# Editing a nanobody against L-dopachrome isomerase

The target was L-dopachrome isomerase from Ecdysozoa: MPVFSFHTNVSADKVTPDLLKQISSVVARILHKPESYVCVHVVPDQQMIFDGTDGPCGVGVLKSIGGVGGSKNNEHAKALFALIKDHLGIAGNRMYIEFIDIGAADIAFNSRTFA

The starting nanobody, numbered sequentially like the target, was: EVQLLESGGGEVQPGGSLRLSCAASGFTLDRYVMSWYRQAPGKQREWVSTIFPPGMTAYAESVKGRFTISRDNAKNTLYLQMSSLRAEDTAVYYCAAARVRDGFEYYDEEDYMDYWGQGTLVTVKP

The predicted pose of the binder on its target:
Amino acid sequence: MPVFSFHTNVSADKVTPDLLKQISSVVARILHKPESYVCVHVVPDQQMIFDGTDGPCGVGVLKSIGGVGGSKNNEHAKALFALIKDHLGIAGNRMYIEFIDIGAADIAFNSRTFA
Amino acid sequence: EVQLLESGGGEVQPGGSLRLSCAASGFTLDRYVMSWYRQAPGKQREWVSTIFPPGMTAYAESVKGRFTISRDNAKNTLYLQMSSLRAEDTAVYYCAAARVRDGFEYYDEEDYMDYWGQGTLVTVKP
């Protein structure tokens, strides 16, 4: 059920299969969920600015049925920001990550919701 | 009233296969989070597998690739197909059900489960 999406102006050649696998593994670990249900989506080469400038930046969203919210999000952020800085070179003050707790009725798989 | 009745347990040699069944009554099985748990002698009950209402499945790492959870909605019955069985799989196996509710992210923890069967013993000979 977890979905992590990340949009960035960083070049596509820095978005490797290894990066996607590492994001998937980190998401599974921080949410304490089986990795088999993690979906990772990274969109490079985007027209973006942050703080009025066009240096490396990004915006991410972690959606999950539970496991996000409150103080948990600070720990999630530490892991995700570190991974993104290490692989994409984006400073933490040049990106946002949104955390969205999705209800079981609001996400579908195989033509049905989880409700 | 909700009832879950497991069957299909027994003795099997290492490397063998066994299929467990759980007949459900009092609710529509495909509207619930349905799980298998097991408890080995002297150990805590542990999560084995879950099937969610839309049909997505999840497995404990120790059984992944060897066990398959499934259901037959017409018979209102949950199944666990076990293969490549090992001595460590010897346990009482329990069927469990939960309504979809707040705390859904804890689907693999026994406190989330609302209803439990009585269990069926699986013995894998050493």

All the structures and binding effects here were predicted by computation, and none was measured in an experiment.

## 1. P54->I

The first edit, P54->I, exchanged a rigid proline in the nanobody's CDR2 for a branched hydrophobic residue. The starting design had no reliable placement on the target, so the proline's contacts were unknown.

It seemed that the edit left predicted affinity lower. The variant could not be placed either, so no contacts explained the loss.

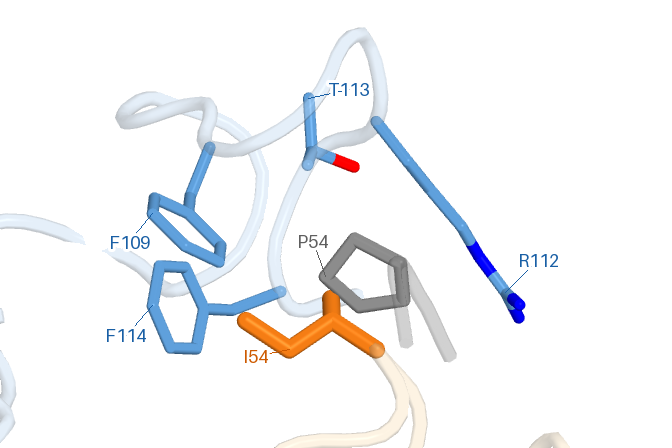
P54->I is shown with target F109, R112, T113 and F114; in close-ups, the old side chain is gray, the new one orange and the target's residues blue. In every panel, a dashed line is a polar contact in that particular model; a bond that most other predictions lack is treated as absent in the text.

## 2. P53->M

Next door, P53->M replaced another CDR2 proline, its partners also unknown, with flexible methionine.

The predicted consequence was weaker binding. The pose stayed uncertain, and we could only guess that the proline had helped shape the loop.

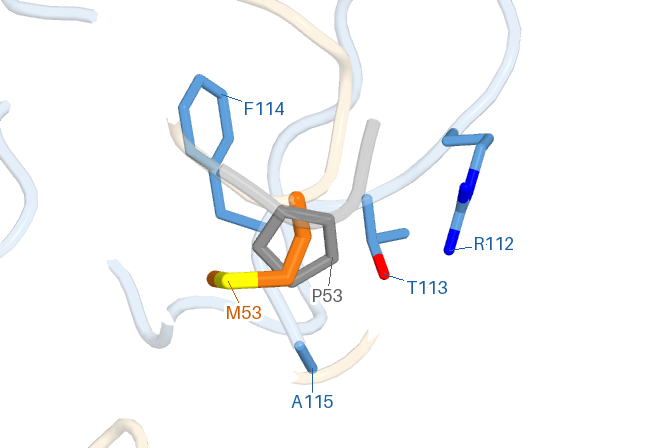
P53->M is shown with target R112, T113, F114 and A115.

## 3. G55->D + T57->K + V100->A

G55->D + T57->K + V100->A put two charges into CDR2 and shortened a CDR3 side chain, all at positions without established contacts.

In the model, this variant looked like a worse binder than the starting design. With no dependable pose, the cause remained open.

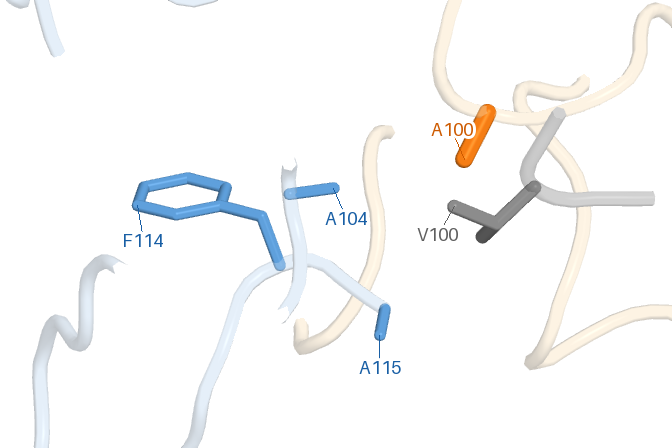
V100->A is shown with target A104, F114 and A115.

## 4. F52->I + P53->E + P54->V

F52->I + P53->E + P54->V removed an aromatic ring and both prolines from CDR2. What they touched was still unknown.

It appeared that these edits left computed affinity lower, and the starting sequence remained the working design. Again no clear pose emerged, though the loss fitted the idea that the prolines mattered.

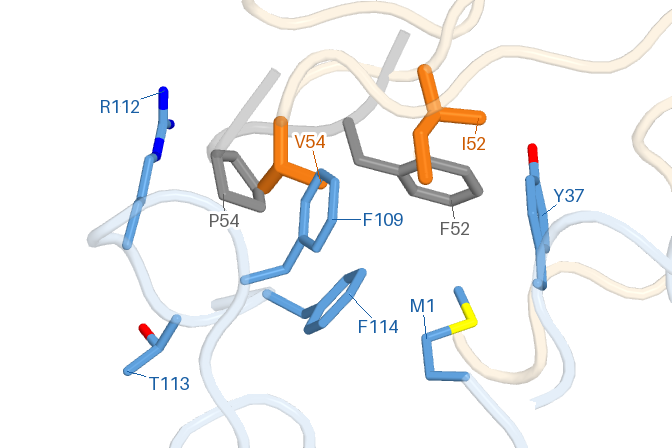
P54->V and F52->I are shown with target M1, Y37, F109, R112, T113 and F114.

## 5. F52->V

What about position 52 alone? F52->V traded the CDR2 phenylalanine, with no known partners, for a small branched side chain.

Here predicted binding improved, and the variant became the working design. The nanobody now took up a credible pose, with its V52 against target F114. Perhaps the smaller residue let CDR2 settle while still offering a hydrophobic surface to that ring.

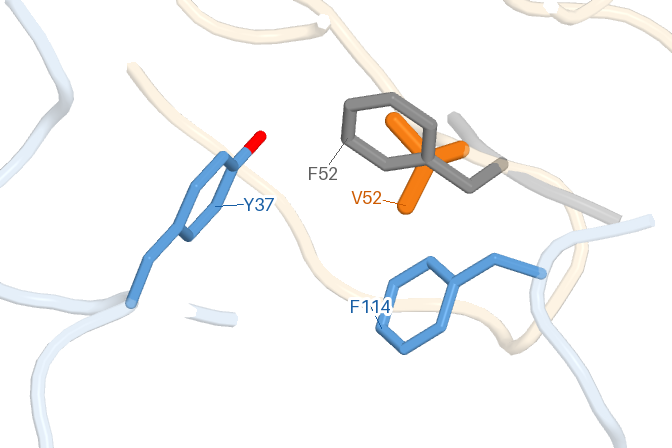
F52->V is shown with target Y37 and F114.

## 6. A58->V

A58->V enlarged a CDR2 alanine that rested against target P34 and Y37.

The variant looked like a worse binder in the prediction and was dropped. Its pose became uncertain, suggesting that a space suited to one methyl group could not take a branched side chain.

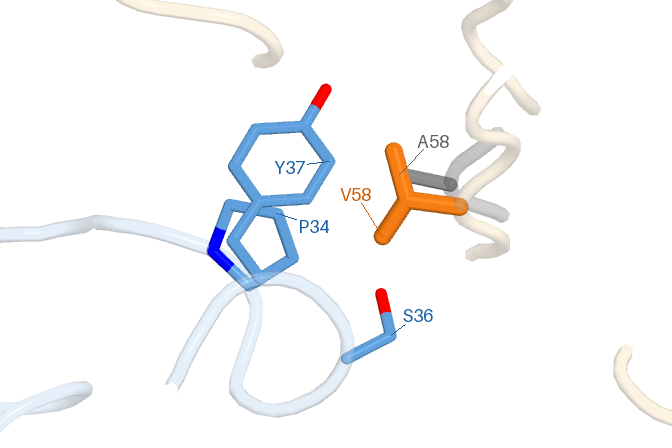
A58->V is shown with target P34, S36 and Y37.

## 7. Y107->T

Over in CDR3, Y107->T shrank a tyrosine that lay against target K33 and P34.

It seemed that this left predicted affinity higher, and the edit joined V52 in the working design. The threonine only grazed target L31, H32 and K33, but contacts appeared elsewhere: the binder's framework W47 met target P34, its V100 met target A115, and its E105 met target G66. The bulky ring may have been holding the rest of the nanobody away.

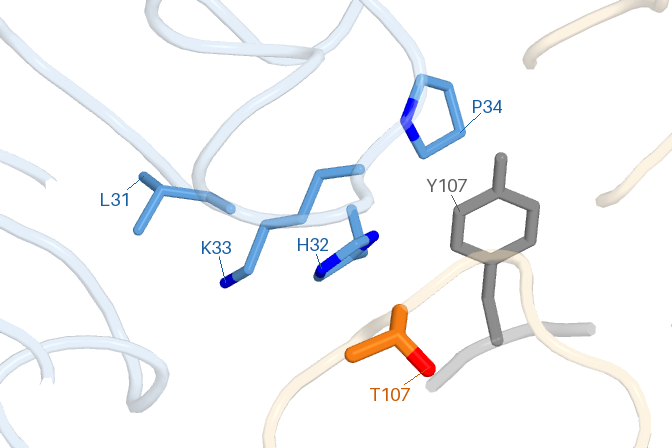
Y107->T is shown with target L31, H32, K33 and P34.

## 8. P53->E + A58->G + Y106->R

P53->E + A58->G + Y106->R reached across two loops. In CDR2, P53 made a backbone hydrogen bond to target R112, and A58 touched target P34 and Y37. In CDR3, Y106 nestled among target M1, I65 and F114, hydrogen bonding to the backbone of the last.

The consequence was far weaker predicted binding, and the edits were discarded. No reliable pose remained. A charge in the tyrosine's hydrophobic surroundings was one plausible cause, and a looser CDR2 another.

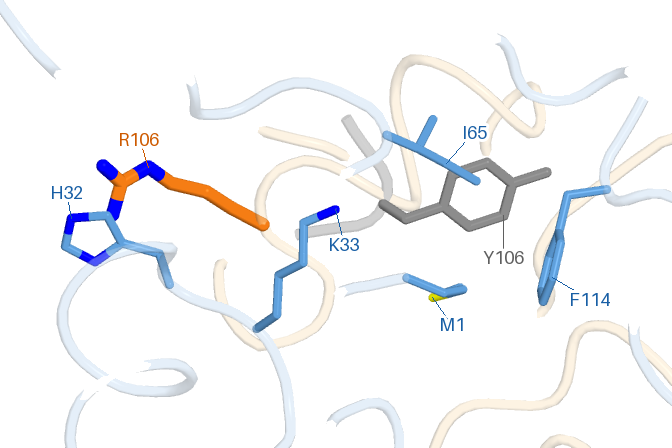
Y106->R is shown with target M1, H32, K33, I65 and F114, the variant laid onto the earlier design's pose.

## 9. M56->Y

M56->Y put an aromatic ring where a CDR2 methionine leaned on target Y37 and F109.

This variant looked like a far worse binder in the model, and its placement was lost. Methionine can bend to fit between rings, which the broad, rigid tyrosine probably could not do.

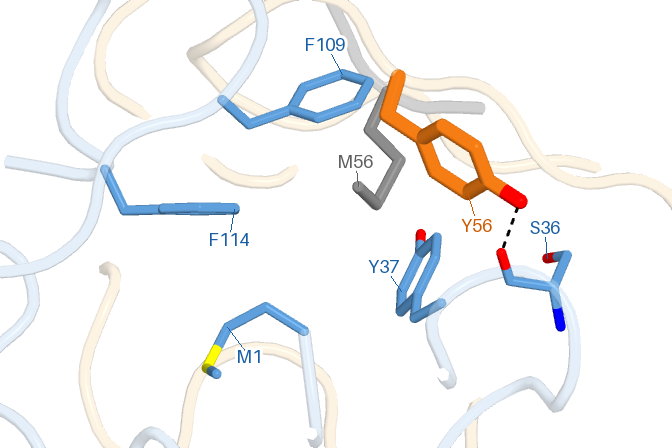
M56->Y is shown with target M1, S36, Y37, F109 and F114.

## 10. G55->V

G55->V gave a side chain to a CDR2 glycine that just brushed target F109.

It appeared that the edit left predicted affinity much lower, with no trustworthy pose. Why should so light a contact matter? Glycine allows tight turns and close approach, and valine may have prevented either.

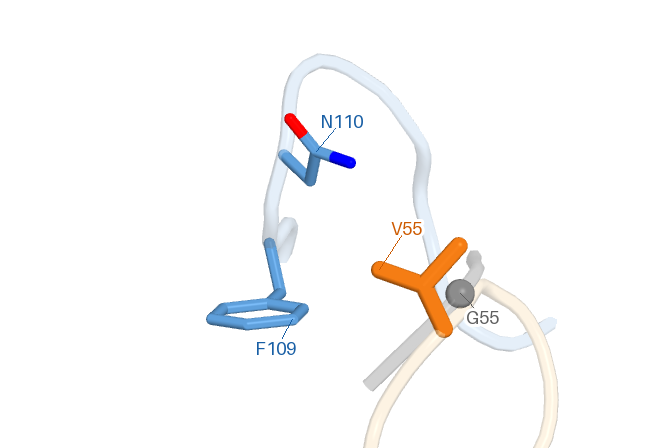
G55->V is shown with target F109 and N110.

## 11. R31->Y + P54->T + A58->K

Next came R31->Y + P54->T + A58->K. In CDR1, R31 hardly reached target R112. In CDR2, P54 sat against target F109, R112 and F114 and made a backbone hydrogen bond to target N110, while A58 met target P34 and Y37.

Computed binding worsened sharply, and the working design stood. The variant had no settled pose. Lysine may have crowded position 58, as valine seemed to, but losing the well-connected proline could also have contributed.

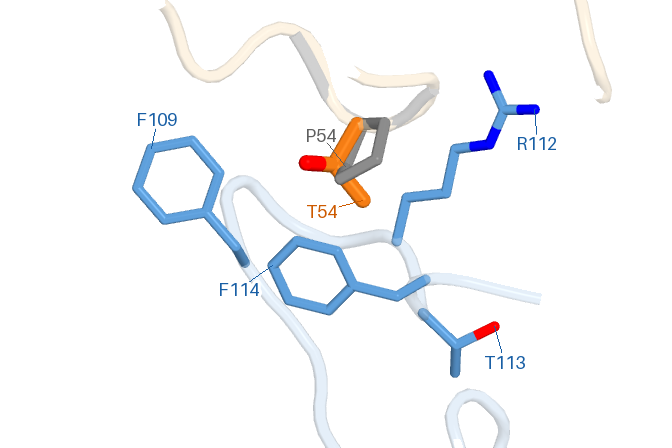
P54->T is shown with target F109, R112, T113 and F114, the variant laid onto the earlier design's pose.

## 12. G55->A + E105->I + Y106->I

G55->A + E105->I + Y106->I changed the glycine near target F109, the tyrosine among target M1, I65 and F114, and a CDR3 glutamate. That glutamate formed a salt bridge with target K72, touched target G66 and made a backbone hydrogen bond to target K33.

The variant looked like a far worse binder by prediction, and could not be reliably positioned. Isoleucine could replace neither the charge nor the ring, and alanine may have strained CDR2, but their effects were inseparable.

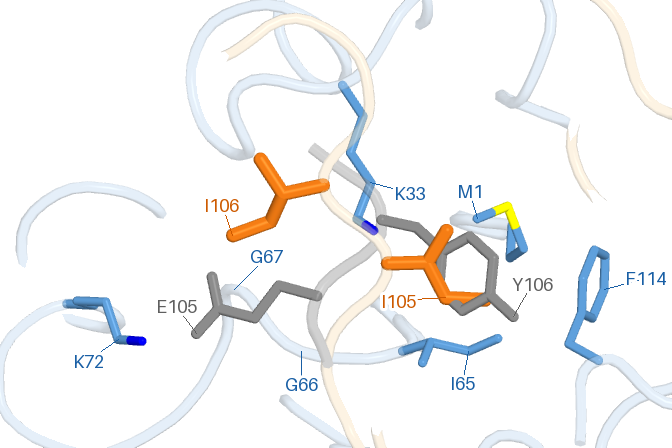
E105->I and Y106->I are shown with target M1, K33, I65, G66, G67, K72 and F114.

## 13. Y106->L

Y106->L changed only the CDR3 tyrosine, which contacted target M1, I65 and F114 and hydrogen bonded to the F114 backbone.

It seemed that leucine left modelled affinity lower, so tyrosine stayed. Leucine touched target Y37, I65 and F114 and made backbone hydrogen bonds to target K33 and I65, but missed target M1. The binder's E105 gained target G67 and lost its bond to target K33. The loop had apparently shifted, and a flat ring probably filled this site better.

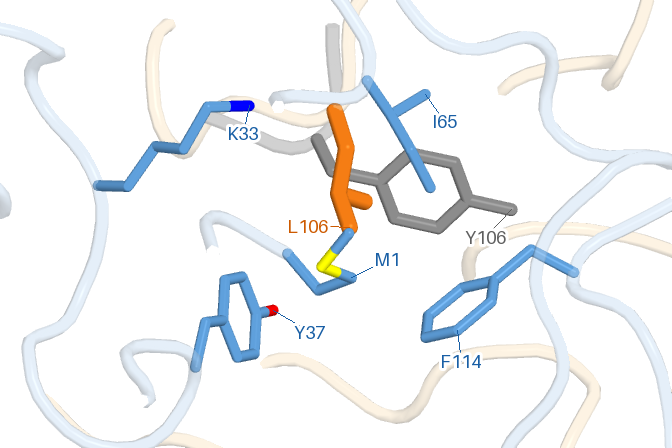
Y106->L is shown with target M1, K33, Y37, I65 and F114.

## 14. T50->Q + V52->L + Y106->F

T50->Q + V52->L + Y106->F lengthened two CDR2 residues: T50, which skimmed target Y37, and V52, which met target F114. It also took the hydroxyl off the ring lying among target M1, I65 and F114.

Together they improved predicted binding, and all three entered the working design. Binder Q50 hydrogen bonded to target Y37, L52 reached both target Y37 and F114, and M56 gained target F114. Binder F106 lost the tyrosine's hydrogen bond but kept its packing and added target A104. Fuller hydrophobic contact was a likely reason, though no single edit could claim the credit.

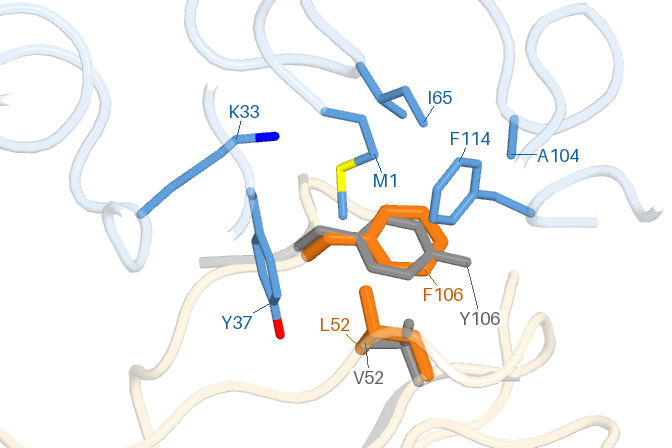
Y106->F and V52->L are shown with target M1, K33, Y37, I65, A104 and F114.

## 15. D30->S + P53->L + P54->T

D30->S + P53->L + P54->T altered three partners of target R112. D30, in CDR1, held it by a salt bridge and a backbone hydrogen bond, and P53 by another backbone bond. P54 rested on it while also engaging target F109, N110 and F114.

In the model, the variant looked like a much poorer binder, and it was set aside. S30 and L53 made no lasting contact. T54 touched target R112 and F114, with a backbone bond to the arginine, but lost target F109 and N110. Binder F106 also lost target A104. Binder R71 no longer sat near the like charge of target R112, yet that relief apparently could not repay the lost contacts.

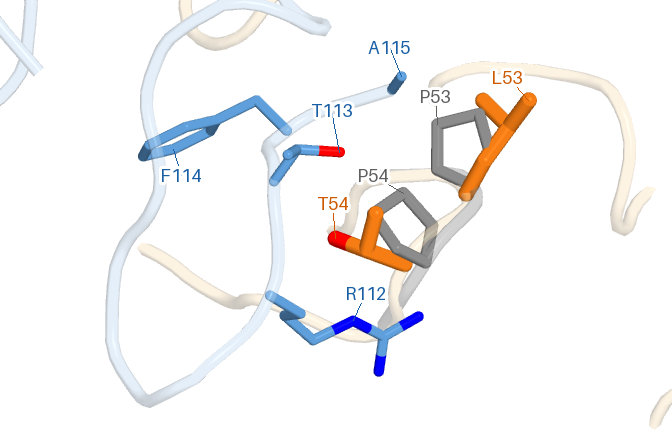
P54->T and P53->L are shown with target R112, T113, F114 and A115, the old binder laid onto the new pose.

## 16. V33->A + L52->F + F106->D

V33->A + L52->F + F106->D trimmed a CDR1 valine with no stable contact, enlarged the leucine against target Y37 and F114, and put an acid in place of the ring among target M1, I65, A104 and F114.

It appeared that these edits left predicted affinity lower, and none was kept. A33 stayed out of contact, while F52 added target M1, so phenylalanine could fit there in this setting. D106 paired with target K33 and touched target Y37, abandoning the ring's partners. Binder V100 and T107 gained target A104 and P34 respectively, but T57 lost its bond to target S36, and E105 lost target K33 and G66. The new salt bridge was probably poor compensation for the vacated hydrophobic site.

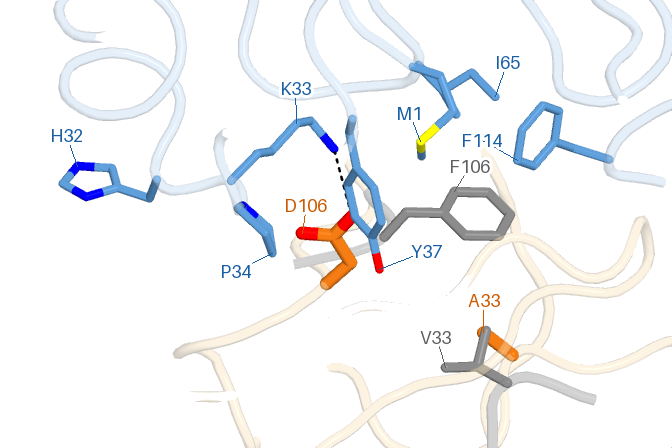
F106->D and V33->A are shown with target M1, H32, K33, P34, Y37, I65 and F114.

## 17. Q50->T + R99->K + D108->P

Q50->T + R99->K + D108->P restored threonine where glutamine had hydrogen bonded to target Y37, and changed two CDR3 residues. R99 had no persistent partner, and D108 lightly touched target H32 and P34.

The predicted consequence was stronger binding, and this became the working design. T50 merely skimmed target Y37 and K99 made no lasting contact, but P108 settled against target P34. Proline may have added packing while stiffening the loop, although it was not tested alone. The glutamine's hydrogen bond seemed dispensable.

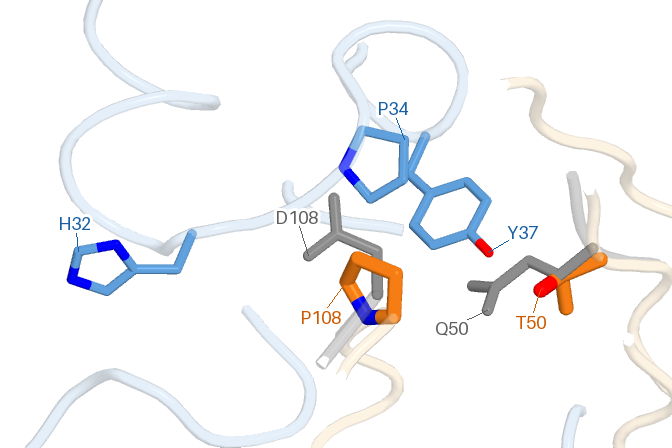
D108->P and Q50->T are shown with target H32, P34 and Y37.

## 18. A58->G

A58->G removed the CDR2 methyl group resting on target P34 and Y37.

By prediction, the variant looked like neither a better nor a worse binder, so alanine stayed. Glycine only brushed target P34, S36 and Y37, while binder T107 gained contact with target K33. Being small apparently mattered more here than the methyl itself.

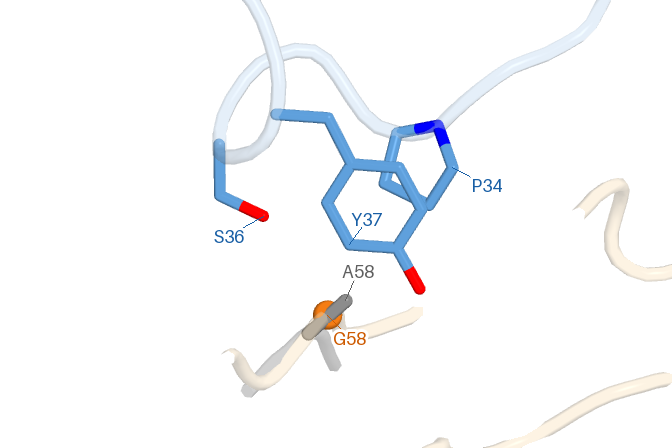
A58->G is shown with target P34, S36 and Y37.

## What this target wanted

The best design was variant 17, predicted to bind far better than the start. It carried F52->L + R99->K + Y106->F + Y107->T + D108->P: EVQLLESGGGEVQPGGSLRLSCAASGFTLDRYVMSWYRQAPGKQREWVSTILPPGMTAYAESVKGRFTISRDNAKNTLYLQMSSLRAEDTAVYYCAAAKVRDGFEFTPEEDYMDYWGQGTLVTVKP

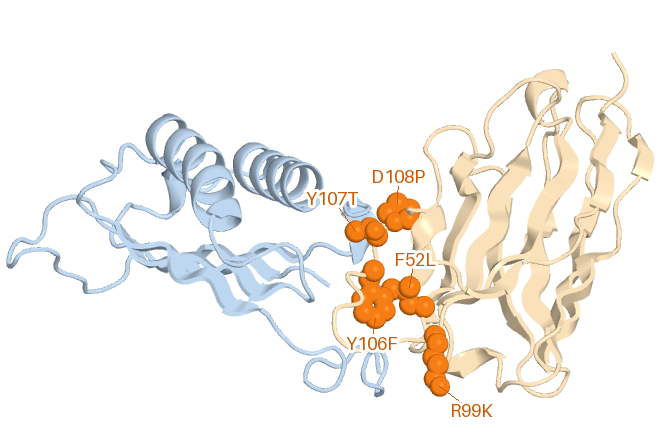
The whole final complex is shown with the target pale blue, the binder pale orange and the side chains that differ from the start as orange spheres.

The predictions favored a closely fitted, hydrophobic CDR2 against target Y37, F109 and F114. In the binder, that meant valine or leucine at 52, prolines at 53 and 54, glycine at 55, flexible methionine at 56 and nothing larger than alanine at 58.

In CDR3, they favored an aromatic ring at 106 against target M1, I65 and F114, and compact threonine over tyrosine at 107. Proline at 108, which joined framework W47 on target P34, probably helped too. Acids at binder positions 30 and 105 paired with target R112 and K72 and seemed worth keeping, though neither was changed alone.

The predictions argued against added bulk at binder positions 55, 56 and 58, against replacing the CDR2 prolines, and against trading the ring at 106 for an aliphatic or charged side chain.